# Side-chain changes in a minibinder against RPRD2

The target was Regulation of nuclear pre-mRNA domain-containing protein 2 (RPRD2).

Target sequence: HSAAGGSLESTLNRKLQNVTNTMDSIQGLSTWCIDNKKYHSVIVRHWIKCLRKSDASHRLNLLYLANDVIQNCKRKNAIVYRTAFAEVLPDAFHSNRAARRTDHASYSCFCGSSGKCGHG

Starting binder sequence: MKKSKSLSPKEKAKRIIRILKELLKEMKETMEELMEEIEESSEEEKENNKELRRYIDQSFKRVKKEE

Here is the predicted structure of the unmutated complex.
């Protein structure tokens, strides 16, 4: 629904599907993500979506990518990626593994796994 | 008991680093699990994963020092 995101989204999906376990591939895509930091929400959402569909080898590549972005984003004035990944990584890891475990204690609200809506 | 903390920018940064450190630990554990799941790799792929593992281990040392 974002006109500017349509071409970006198709480019992003292709890049995520094609990333390999080479230093050049990981660092190249990491740099591309950092250069496009204003689209960080779209980038992180497609990263998670691609991760969930991927086999073990490709999931590993995507984790290499996330690590490189998180480690380098502060130096490259894109620290927003630390927050963006921090918000999705717990849900991504827990959603994939906790699908067989139903936990209603926190009232899994739409704000994530710790829904303290109205906390202050 | 509403004690909305007026966190300074410095205190907010410390909180994010703490959360990030836990997430990076979980990510490293997940990477190790995935490496065990991968059954067949070419020799080139094995060398690439080795190099990336060393690079990532160095990155973890840097984040720990940011505390």
């Amino acid at each position: 629904h974002s006109a500017a995101g349509g071409s970006l989204e198709s480019t992003l999906n292709r890049k995520l599907q094609n990333v390999t376990n080479t230093m050049d591939s990981i660092q190249g895509l990491s740099t591309w993500c950092i250069d496009n930091k204003k689209y960080h929400s779209v980038i992180v959402r497609h990263w998670i979506k691609c991760l969930r569909k991927s086999d073990a080898s490709h999931r590993l590549n995507l984790l290499y990518l996330a690590n490189d972005v998180i480690q380098n984003c502060k130096r490259k004035n894109a620290i927003v990626y630390r927050t963006a990944f921090a918000e999705v990584l717990p849900d991504a890891f827990h959603s994939n593994r906790a699908a067989r475990r139903t936990d209603h204690a926190s009232y899994s609200c739409f704000c994530g796994s710790s829904g303290k809506c109205g906390h202050g | 008991m509403k004690k909305s903390k007026s966190l300074s920018p410095k205190e907010k940064a410390k909180r994010i680093i703490r959360i990030l450190k836990e997430l990076l630990k979980e990510m490293k554990e997940t990477m190790e699990e995935l490496m065990e799941e991968i059954e067949e790799s070419s020799e080139e792929e094995k060398e690439n994963n080795k190099e990336l593992r060393r690079y990532i281990d160095q990155s973890f040392k840097r984040v720990k020092k940011e505390e």

All structures and binding outcomes described here were predicted computationally, and none was measured.

## Mutant 1: L23A, I56V, S59T

In the starting binder, Leu23 lay against target Ala86, Leu89 and Pro90, Ile56 against Tyr64 and Asn67, and Ser59 against Gln71. Our model estimated that the three changes together boosted binding, and this mutant became the parent.

Ala23 retained only target Leu89, Val56 kept both partners, and Thr59 added a hydrogen bond to target Asn67. Binder Ile16 and Ile19 now reached target Ala86, although Glu33 lost its salt bridge to target Arg97. The small alanine may have let the first helix settle closer, but its contribution was not isolated.

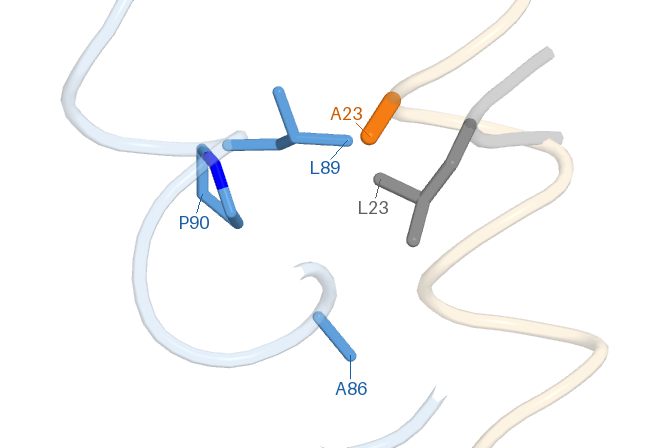
L23A beside target Ala86, Leu89 and Pro90, with the old side chain in gray, the new one in orange and target residues in blue. Here and below, any dashes link polar atoms that lie close in one sampled model; only those that persist from model to model count as bonds in the text.

## Mutant 2: M1E, M27I, N49L

Binder Met1 had no stable contact, Met27 touched target Leu63, Asn67 and Phe93, and Asn49 hydrogen-bonded to target Asn21 and Tyr64. The model suggested that these changes left affinity far lower than before.

Ile27 exchanged target Asn67 for Leu89, Leu49 only grazed the surface, and the backbone of binder Glu45 lost its bond to target Asn21. A leucine side chain cannot form hydrogen bonds, so disruption of this polar cluster was a likely cause. The parent was kept.

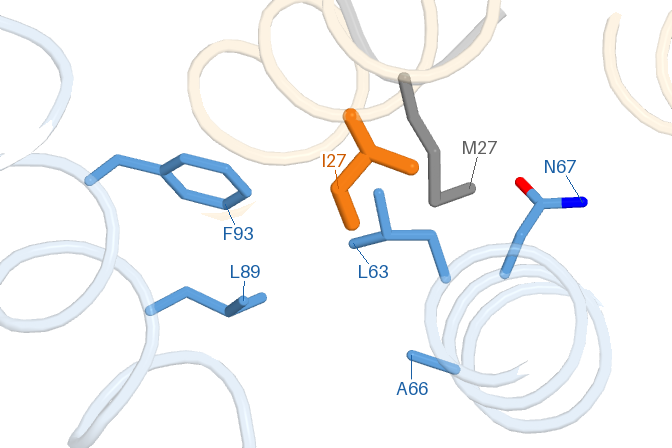
M27I among target Leu63, Ala66, Asn67, Leu89 and Phe93.

## Mutant 3: M31G, I38L, R53S

Binder Met31 rested on target Leu60, Leu63 and Tyr64, the loop residue Ile38 met target Ala56 and Ser57, and Arg53 brushed Tyr64. The prediction was a probable impairment of binding, and the mutant was set aside.

Leu38 and Ser53 reproduced the earlier contacts, whereas Gly31 scarcely reached the target. Glycine both removed packing surface and may have loosened the first helix.

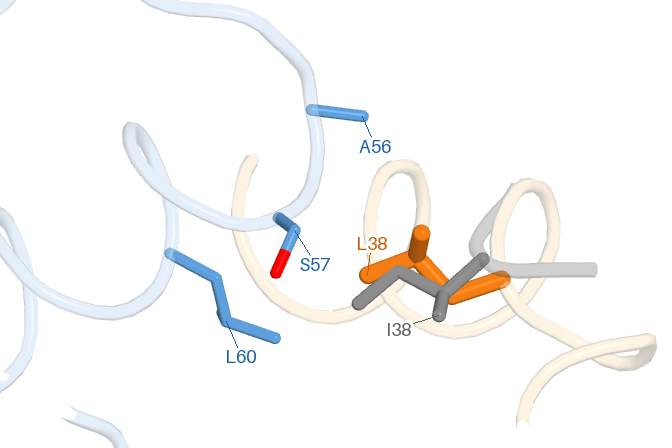
I38L near target Ala56, Ser57 and Leu60.

## Mutant 4: L20I, N49L

Binder Leu20 contacted target Ile70, Arg82 and Ala86, while Asn49 bridged target Asn21 and Tyr64. The computed consequence of replacing both was weakened binding, so the parent stood.

Ile20 kept its neighbours and added target Phe85. Leu49 again gave up the asparagine's hydrogen bonds, and binder Glu45 again lost its link to target Asn21. The resemblance to mutant 2 made N49L the likelier cause.

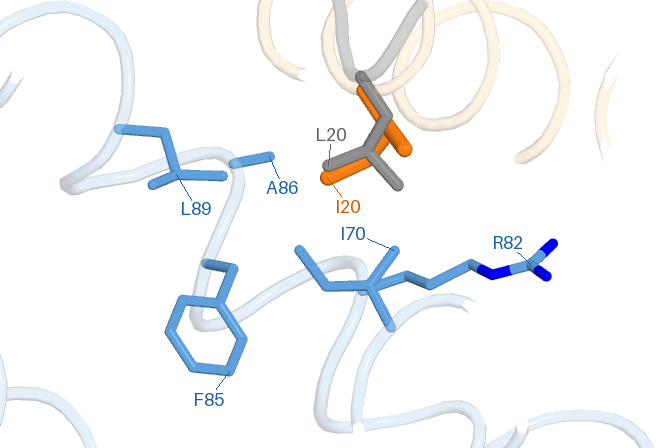
L20I with target Ile70, Arg82, Phe85 and Ala86, the old binder superimposed on the new pose.

## Mutant 5: A23G, L34M, T59I

Binder Ala23 touched target Leu89, Leu34 sat against target Ala56, Arg59 and Leu60, and Thr59 bonded to target Asn67 while resting on Gln71. Relative to the parent, predicted affinity decreased, and the changes were dropped.

Met34 kept the same partners, but Gly23 made only glancing contact and Ile59 lacked the hydroxyl needed to bond to target Asn67. Either that missing bond or a more flexible helix could have explained the decline.

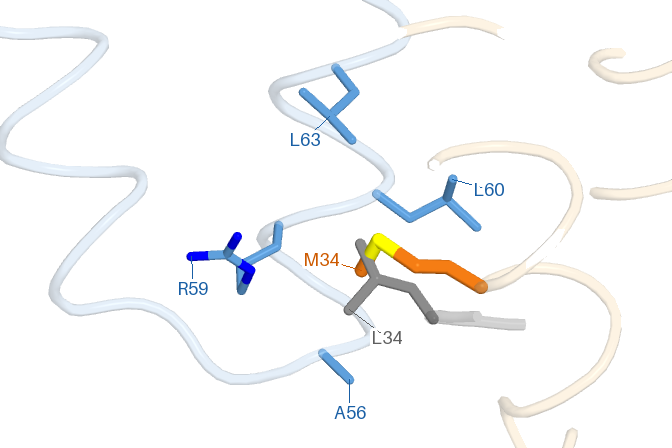
L34M against target Ala56, Arg59, Leu60 and Leu63.

## Mutant 6: L20I, L52N

Binder Leu20 lay on target Ile70, Arg82 and Ala86, and Leu52, in the second helix, covered target Asn21, Thr22, Met23, Ile26 and Tyr64. Our model estimated that the pair did not appreciably change binding, and the parent was retained.

Ile20 again added target Phe85. Asn52 kept Tyr64 and traded the remaining packing for a hydrogen bond to the backbone of target Asn21. The new contacts may have roughly offset the lost hydrophobic surface.

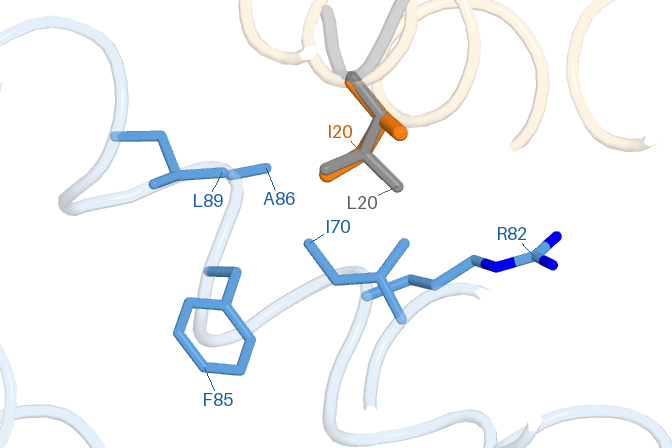
L20I surrounded by target Ile70, Arg82, Phe85, Ala86 and Leu89.

## Mutant 7: I16M, L52K

Binder Ile16 touched target Arg82, Thr83 and Ala86, and Leu52 occupied the patch around target Asn21, Met23 and Tyr64. The model suggested that the changes left affinity much lower than the parent's, so neither was kept.

Met16 preserved its contacts. Lys52 bonded to the backbone of target Asn21, but binder Glu45, Asn48 and Asn49 all lost their hydrogen bonds to that residue. The long, charged lysine probably disturbed more than its own bond could repay.

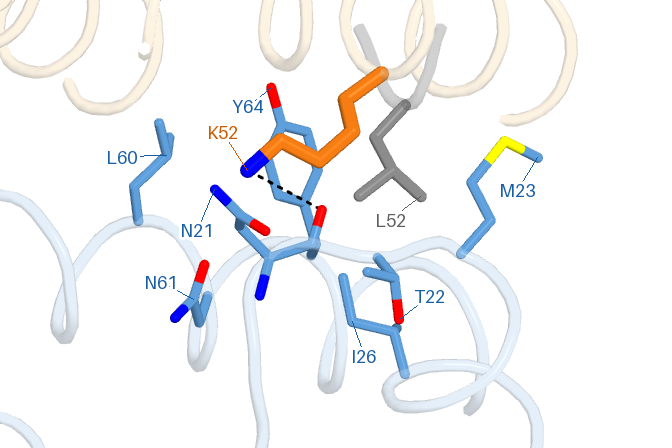
L52K near target Asn21, Thr22, Met23, Ile26 and Tyr64.

## Mutant 8: L52N, V63L

Binder Leu52 covered the same target patch around Asn21 and Tyr64, and the backbone of Val63 hydrogen-bonded to target Gln71. The pair was modelled as a probable improvement, and this mutant became the new parent.

Asn52 again bonded to the backbone of target Asn21, Leu63 only skimmed target Gln71 and Arg82, and binder Ile17 gained contact with Arg82. These contacts did not clearly explain the gain. Given mutant 6, either V63L helped or L20I had masked a benefit of L52N.

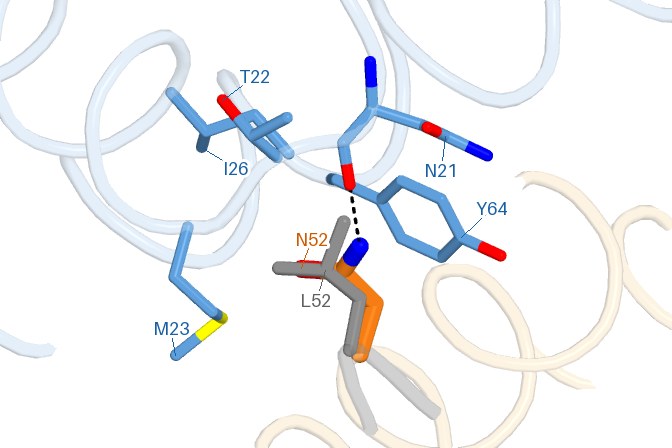
L52N alongside target Asn21, Thr22, Met23, Ile26 and Tyr64.

## Mutant 9: L20R, E29Q, R53L

In the new parent, Leu20 nestled among target Ile70, Arg82, Phe85 and Ala86, Glu29 had no consistent partner, and Arg53 grazed target Tyr64. The predicted consequence was greatly weakened binding, and the mutant was discarded.

Arg20 lost target Ile70 and Phe85 and brought a positive charge close to Arg82, while binder Ile16 came away from the surface. Leu53 did settle on target Tyr64, but charge repulsion and lost packing around binder position 20 probably dominated.

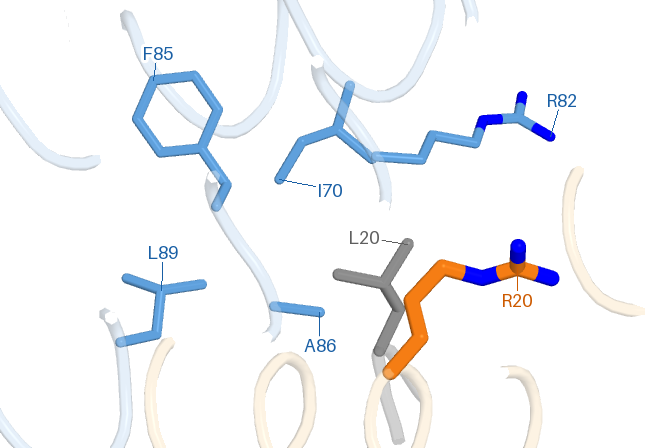
L20R among target Ile70, Arg82, Phe85, Ala86 and Leu89.

## Mutant 10: L24A, E37A

Binder Leu24 touched target Ile70, and Glu37 formed a salt bridge with target Arg100. With the parent as reference, computed affinity decreased, so both changes were abandoned.

Ala24 made no steady contact, Ala37 only brushed target Ala56, and binder Met27 lost target Asn67. Both alanines appeared too short to stand in for the old side chains, although the cost could not be divided between them.

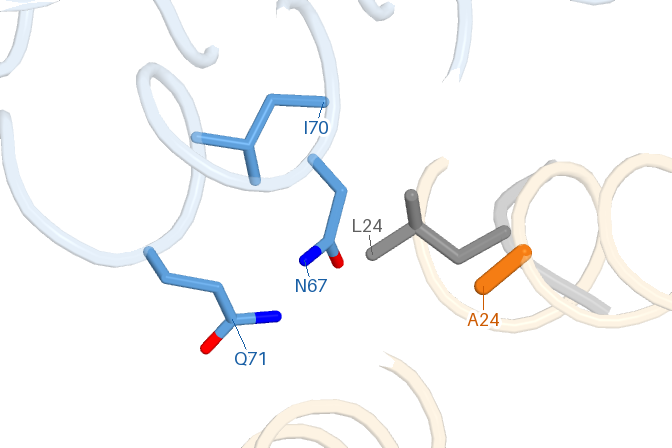
L24A facing target Asn67, Ile70 and Gln71.

## Mutant 11: E26D, L34G

Binder Glu26 leaned on target Phe93, and Leu34 on target Ala56, Arg59 and Leu60. Our model estimated that shortening both diminished binding, and the parent remained in place.

Asp26 still reached target Phe93, whereas Gly34 was left with faint contacts to Ala56 and Leu60. Loss of the leucine's packing, perhaps compounded by glycine's low helix propensity, was the more plausible explanation.

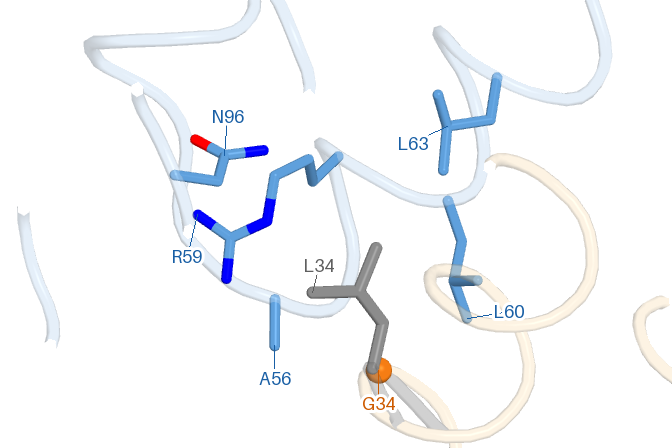
L34G with target Ala56, Arg59, Leu60, Leu63 and Asn96.

## Mutant 12: L20F, T59I

Binder Leu20 sat between target Ile70, Arg82, Phe85 and Ala86, and Thr59 hydrogen-bonded to target Asn67 beside Gln71. The model suggested that affinity ended up far lower than before, and the mutant was not pursued.

Phe20 lost target Phe85, and binder Ile16 detached from target Arg82, Thr83 and Ala86, as though the ring had wedged that end of the helix outward. Ile59 reached target Ile70 but again forfeited the bond to Asn67, which may have added to the loss.

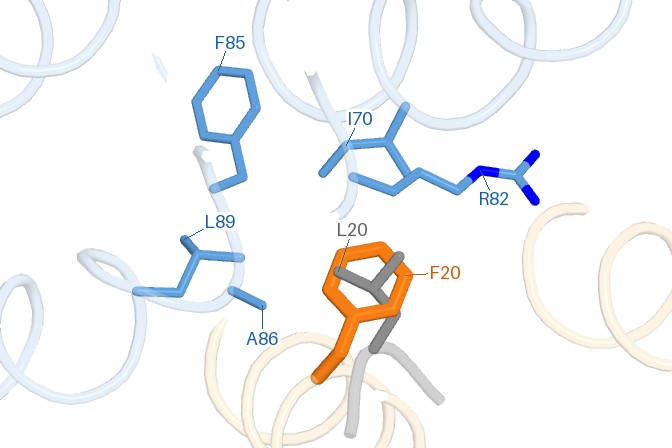
L20F beside target Ile70, Arg82, Phe85, Ala86 and Leu89.

## Mutant 13: M31S, Y55N

Binder Met31 contacted target Leu60, Leu63 and Tyr64, while Tyr55 lay on target Met23 and hydrogen-bonded to Asp68 and Asn72. The prediction was a probable improvement in binding, and this mutant was adopted as the parent.

Ser31 hardly reached the target, and Asn55 made backbone-mediated hydrogen bonds with target Asn67 and Gln71. Binder Arg53 and Val56 gained packing against target Tyr64, though Leu24 lost target Ile70. Removing two bulky side chains may have let the helices reseat. The result also implied that Met31 was dispensable here, so the decline in mutant 3 might have reflected glycine itself or its companion changes.

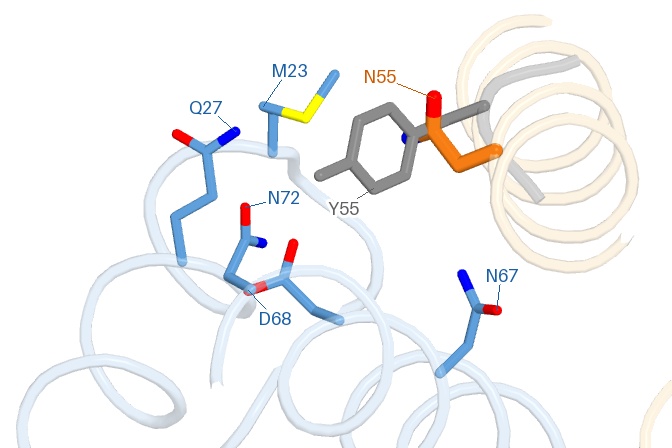
Y55N near target Met23, Gln27, Asn67, Asp68 and Asn72.

## Mutant 14: A23P, E26S

In this parent, Ala23 touched target Leu89, and Glu26 lay on target Phe93 while forming a salt bridge with Arg97. The modelled consequence was sharply weakened binding, and the parent was kept.

Pro23 and Ser26 still met target Leu89 and Phe93, respectively, but the salt bridge was gone and binder Leu20 lost target Phe85. Proline lacks the backbone amide hydrogen that a helix uses, so distortion of the first helix probably compounded the loss of the charge pair.

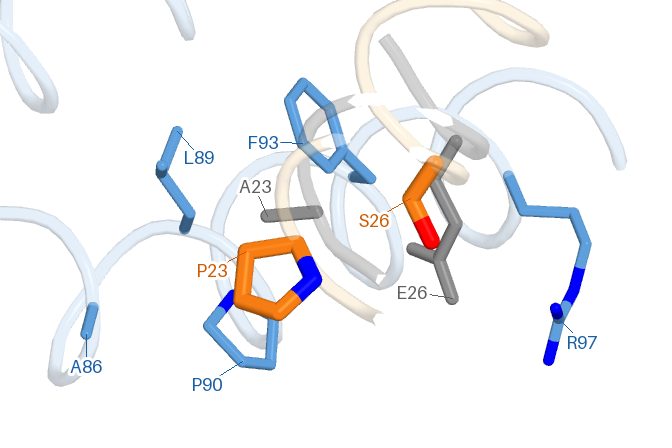
A23P and E26S with target Ala86, Leu89, Pro90, Phe93 and Arg97.

## Mutant 15: L20R, E26Q, L34M

Binder Leu20 contacted target Ile70, Arg82, Phe85 and Ala86, Glu26 engaged target Phe93 and Arg97, and Leu34 met target Ala56, Arg59 and Leu60. Predicted affinity decreased steeply relative to the parent, and none of the changes was retained.

Arg20 again lost target Ile70 and Phe85, neutral Gln26 could not form the salt bridge, and Met34 exchanged target Ala56 for Leu63. As in mutant 9, arginine in a largely hydrophobic site was the leading suspect.

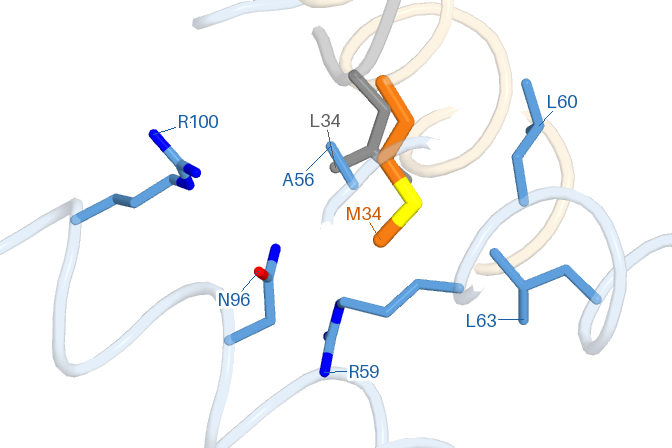
L34M next to target Ala56, Arg59, Leu60 and Leu63.

## Mutant 16: A23F, E45I

Binder Ala23 rested on target Leu89, and Glu45 bonded through its backbone to target Asn21. Our model estimated that the two changes greatly diminished binding, so the parent stood.

Ile45 preserved the backbone bond. Phe23 spread across target Leu63, Ile70, Leu89 and Phe93, but binder Leu20 lost target Phe85 and binder Met27 lost target Phe93. The ring seemed to win its contacts by displacing its neighbours.

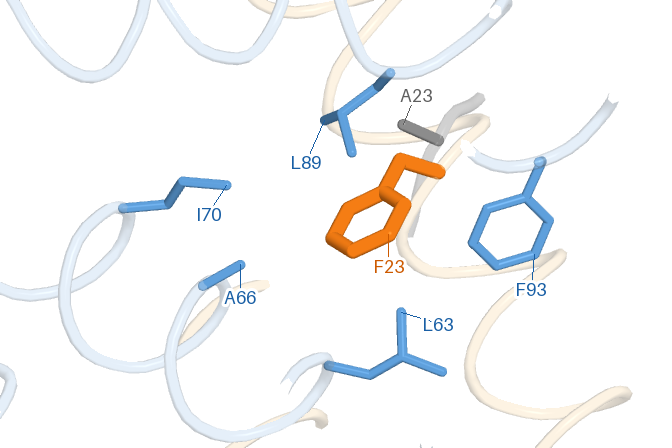
A23F among target Leu63, Ala66, Ile70, Leu89 and Phe93.

## Mutant 17: L20V, E37D, T59N

Binder Leu20 touched target Ile70, Arg82, Phe85 and Ala86, Glu37 lay on target Ala56, and Thr59 hydrogen-bonded to target Asn67 and Gln71. The combination was computed to be a probable impairment and was not carried forward.

Val20 no longer reached target Arg82 or Phe85, and Asp37 only skimmed Ala56. Asn59 bonded to both the side chain and backbone of target Asn67 but lost the bond to Gln71. Reduced packing by the two shortened side chains was a plausible cause.

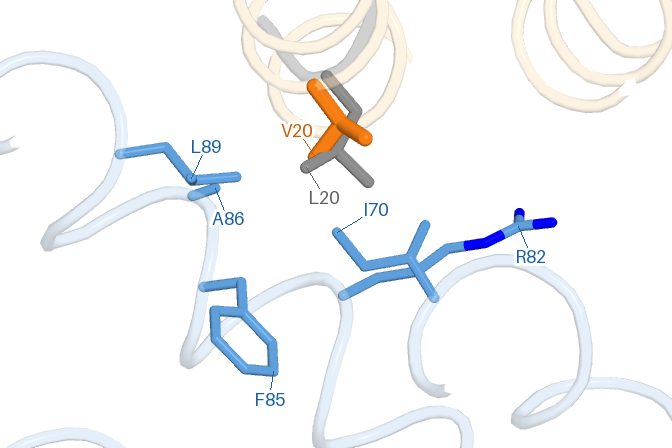
L20V with target Ile70, Arg82, Phe85, Ala86 and Leu89.

## Final design: L23A, M31S, L52N, Y55N, I56V, S59T, V63L

Mutant 13, which inherited the changes of mutants 1 and 8, was the best design overall. It was predicted to bind far better than the starting binder, and its interface was modelled with confidence.

Final binder sequence: MKKSKSLSPKEKAKRIIRILKEALKEMKETSEELMEEIEESSEEEKENNKENRRNVDQTFKRLKKEE

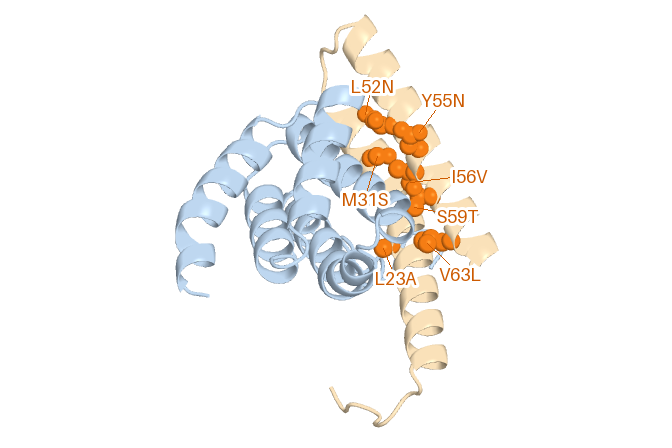
The whole final complex, with the target in pale blue, the binder in pale orange and the side chains that differ from the start as orange spheres.

## What the predictions favored

Because changes were always made in groups, preferences at single positions remained inferences. On the binder's first helix, the predictions favored a closely fitted hydrophobic face: Ile16 and Leu20 near target Arg82 and Ala86, Met27 on target Leu63 and Phe93, and Leu34 on target Ala56, Arg59 and Leu60. Binder position 20 suited leucine and perhaps tolerated isoleucine, while position 23 suited a small, helix-forming alanine. Binder Glu26 supplied a negative charge for target Arg97.

On the second helix, they favored compact polar side chains. Binder Asn48, Asn49 and Asn52 formed hydrogen bonds around target Asn21 and Tyr64, binder Asn55 and Thr59 engaged target Asn67 and Gln71, and binder Val56 lay against target Tyr64 and Asn67. Binder Glu66 paired with target Lys74 and Arg82, although it was never varied.

The predictions disfavored binders carrying arginine, phenylalanine or valine at position 20, phenylalanine at 23, methionine at 34, leucine at 49, lysine at 52, isoleucine or asparagine at 59, or glycine or proline within the first helix. Overall, they favored side chains that fitted their own sites while leaving their neighbours' packing and hydrogen bonds largely intact.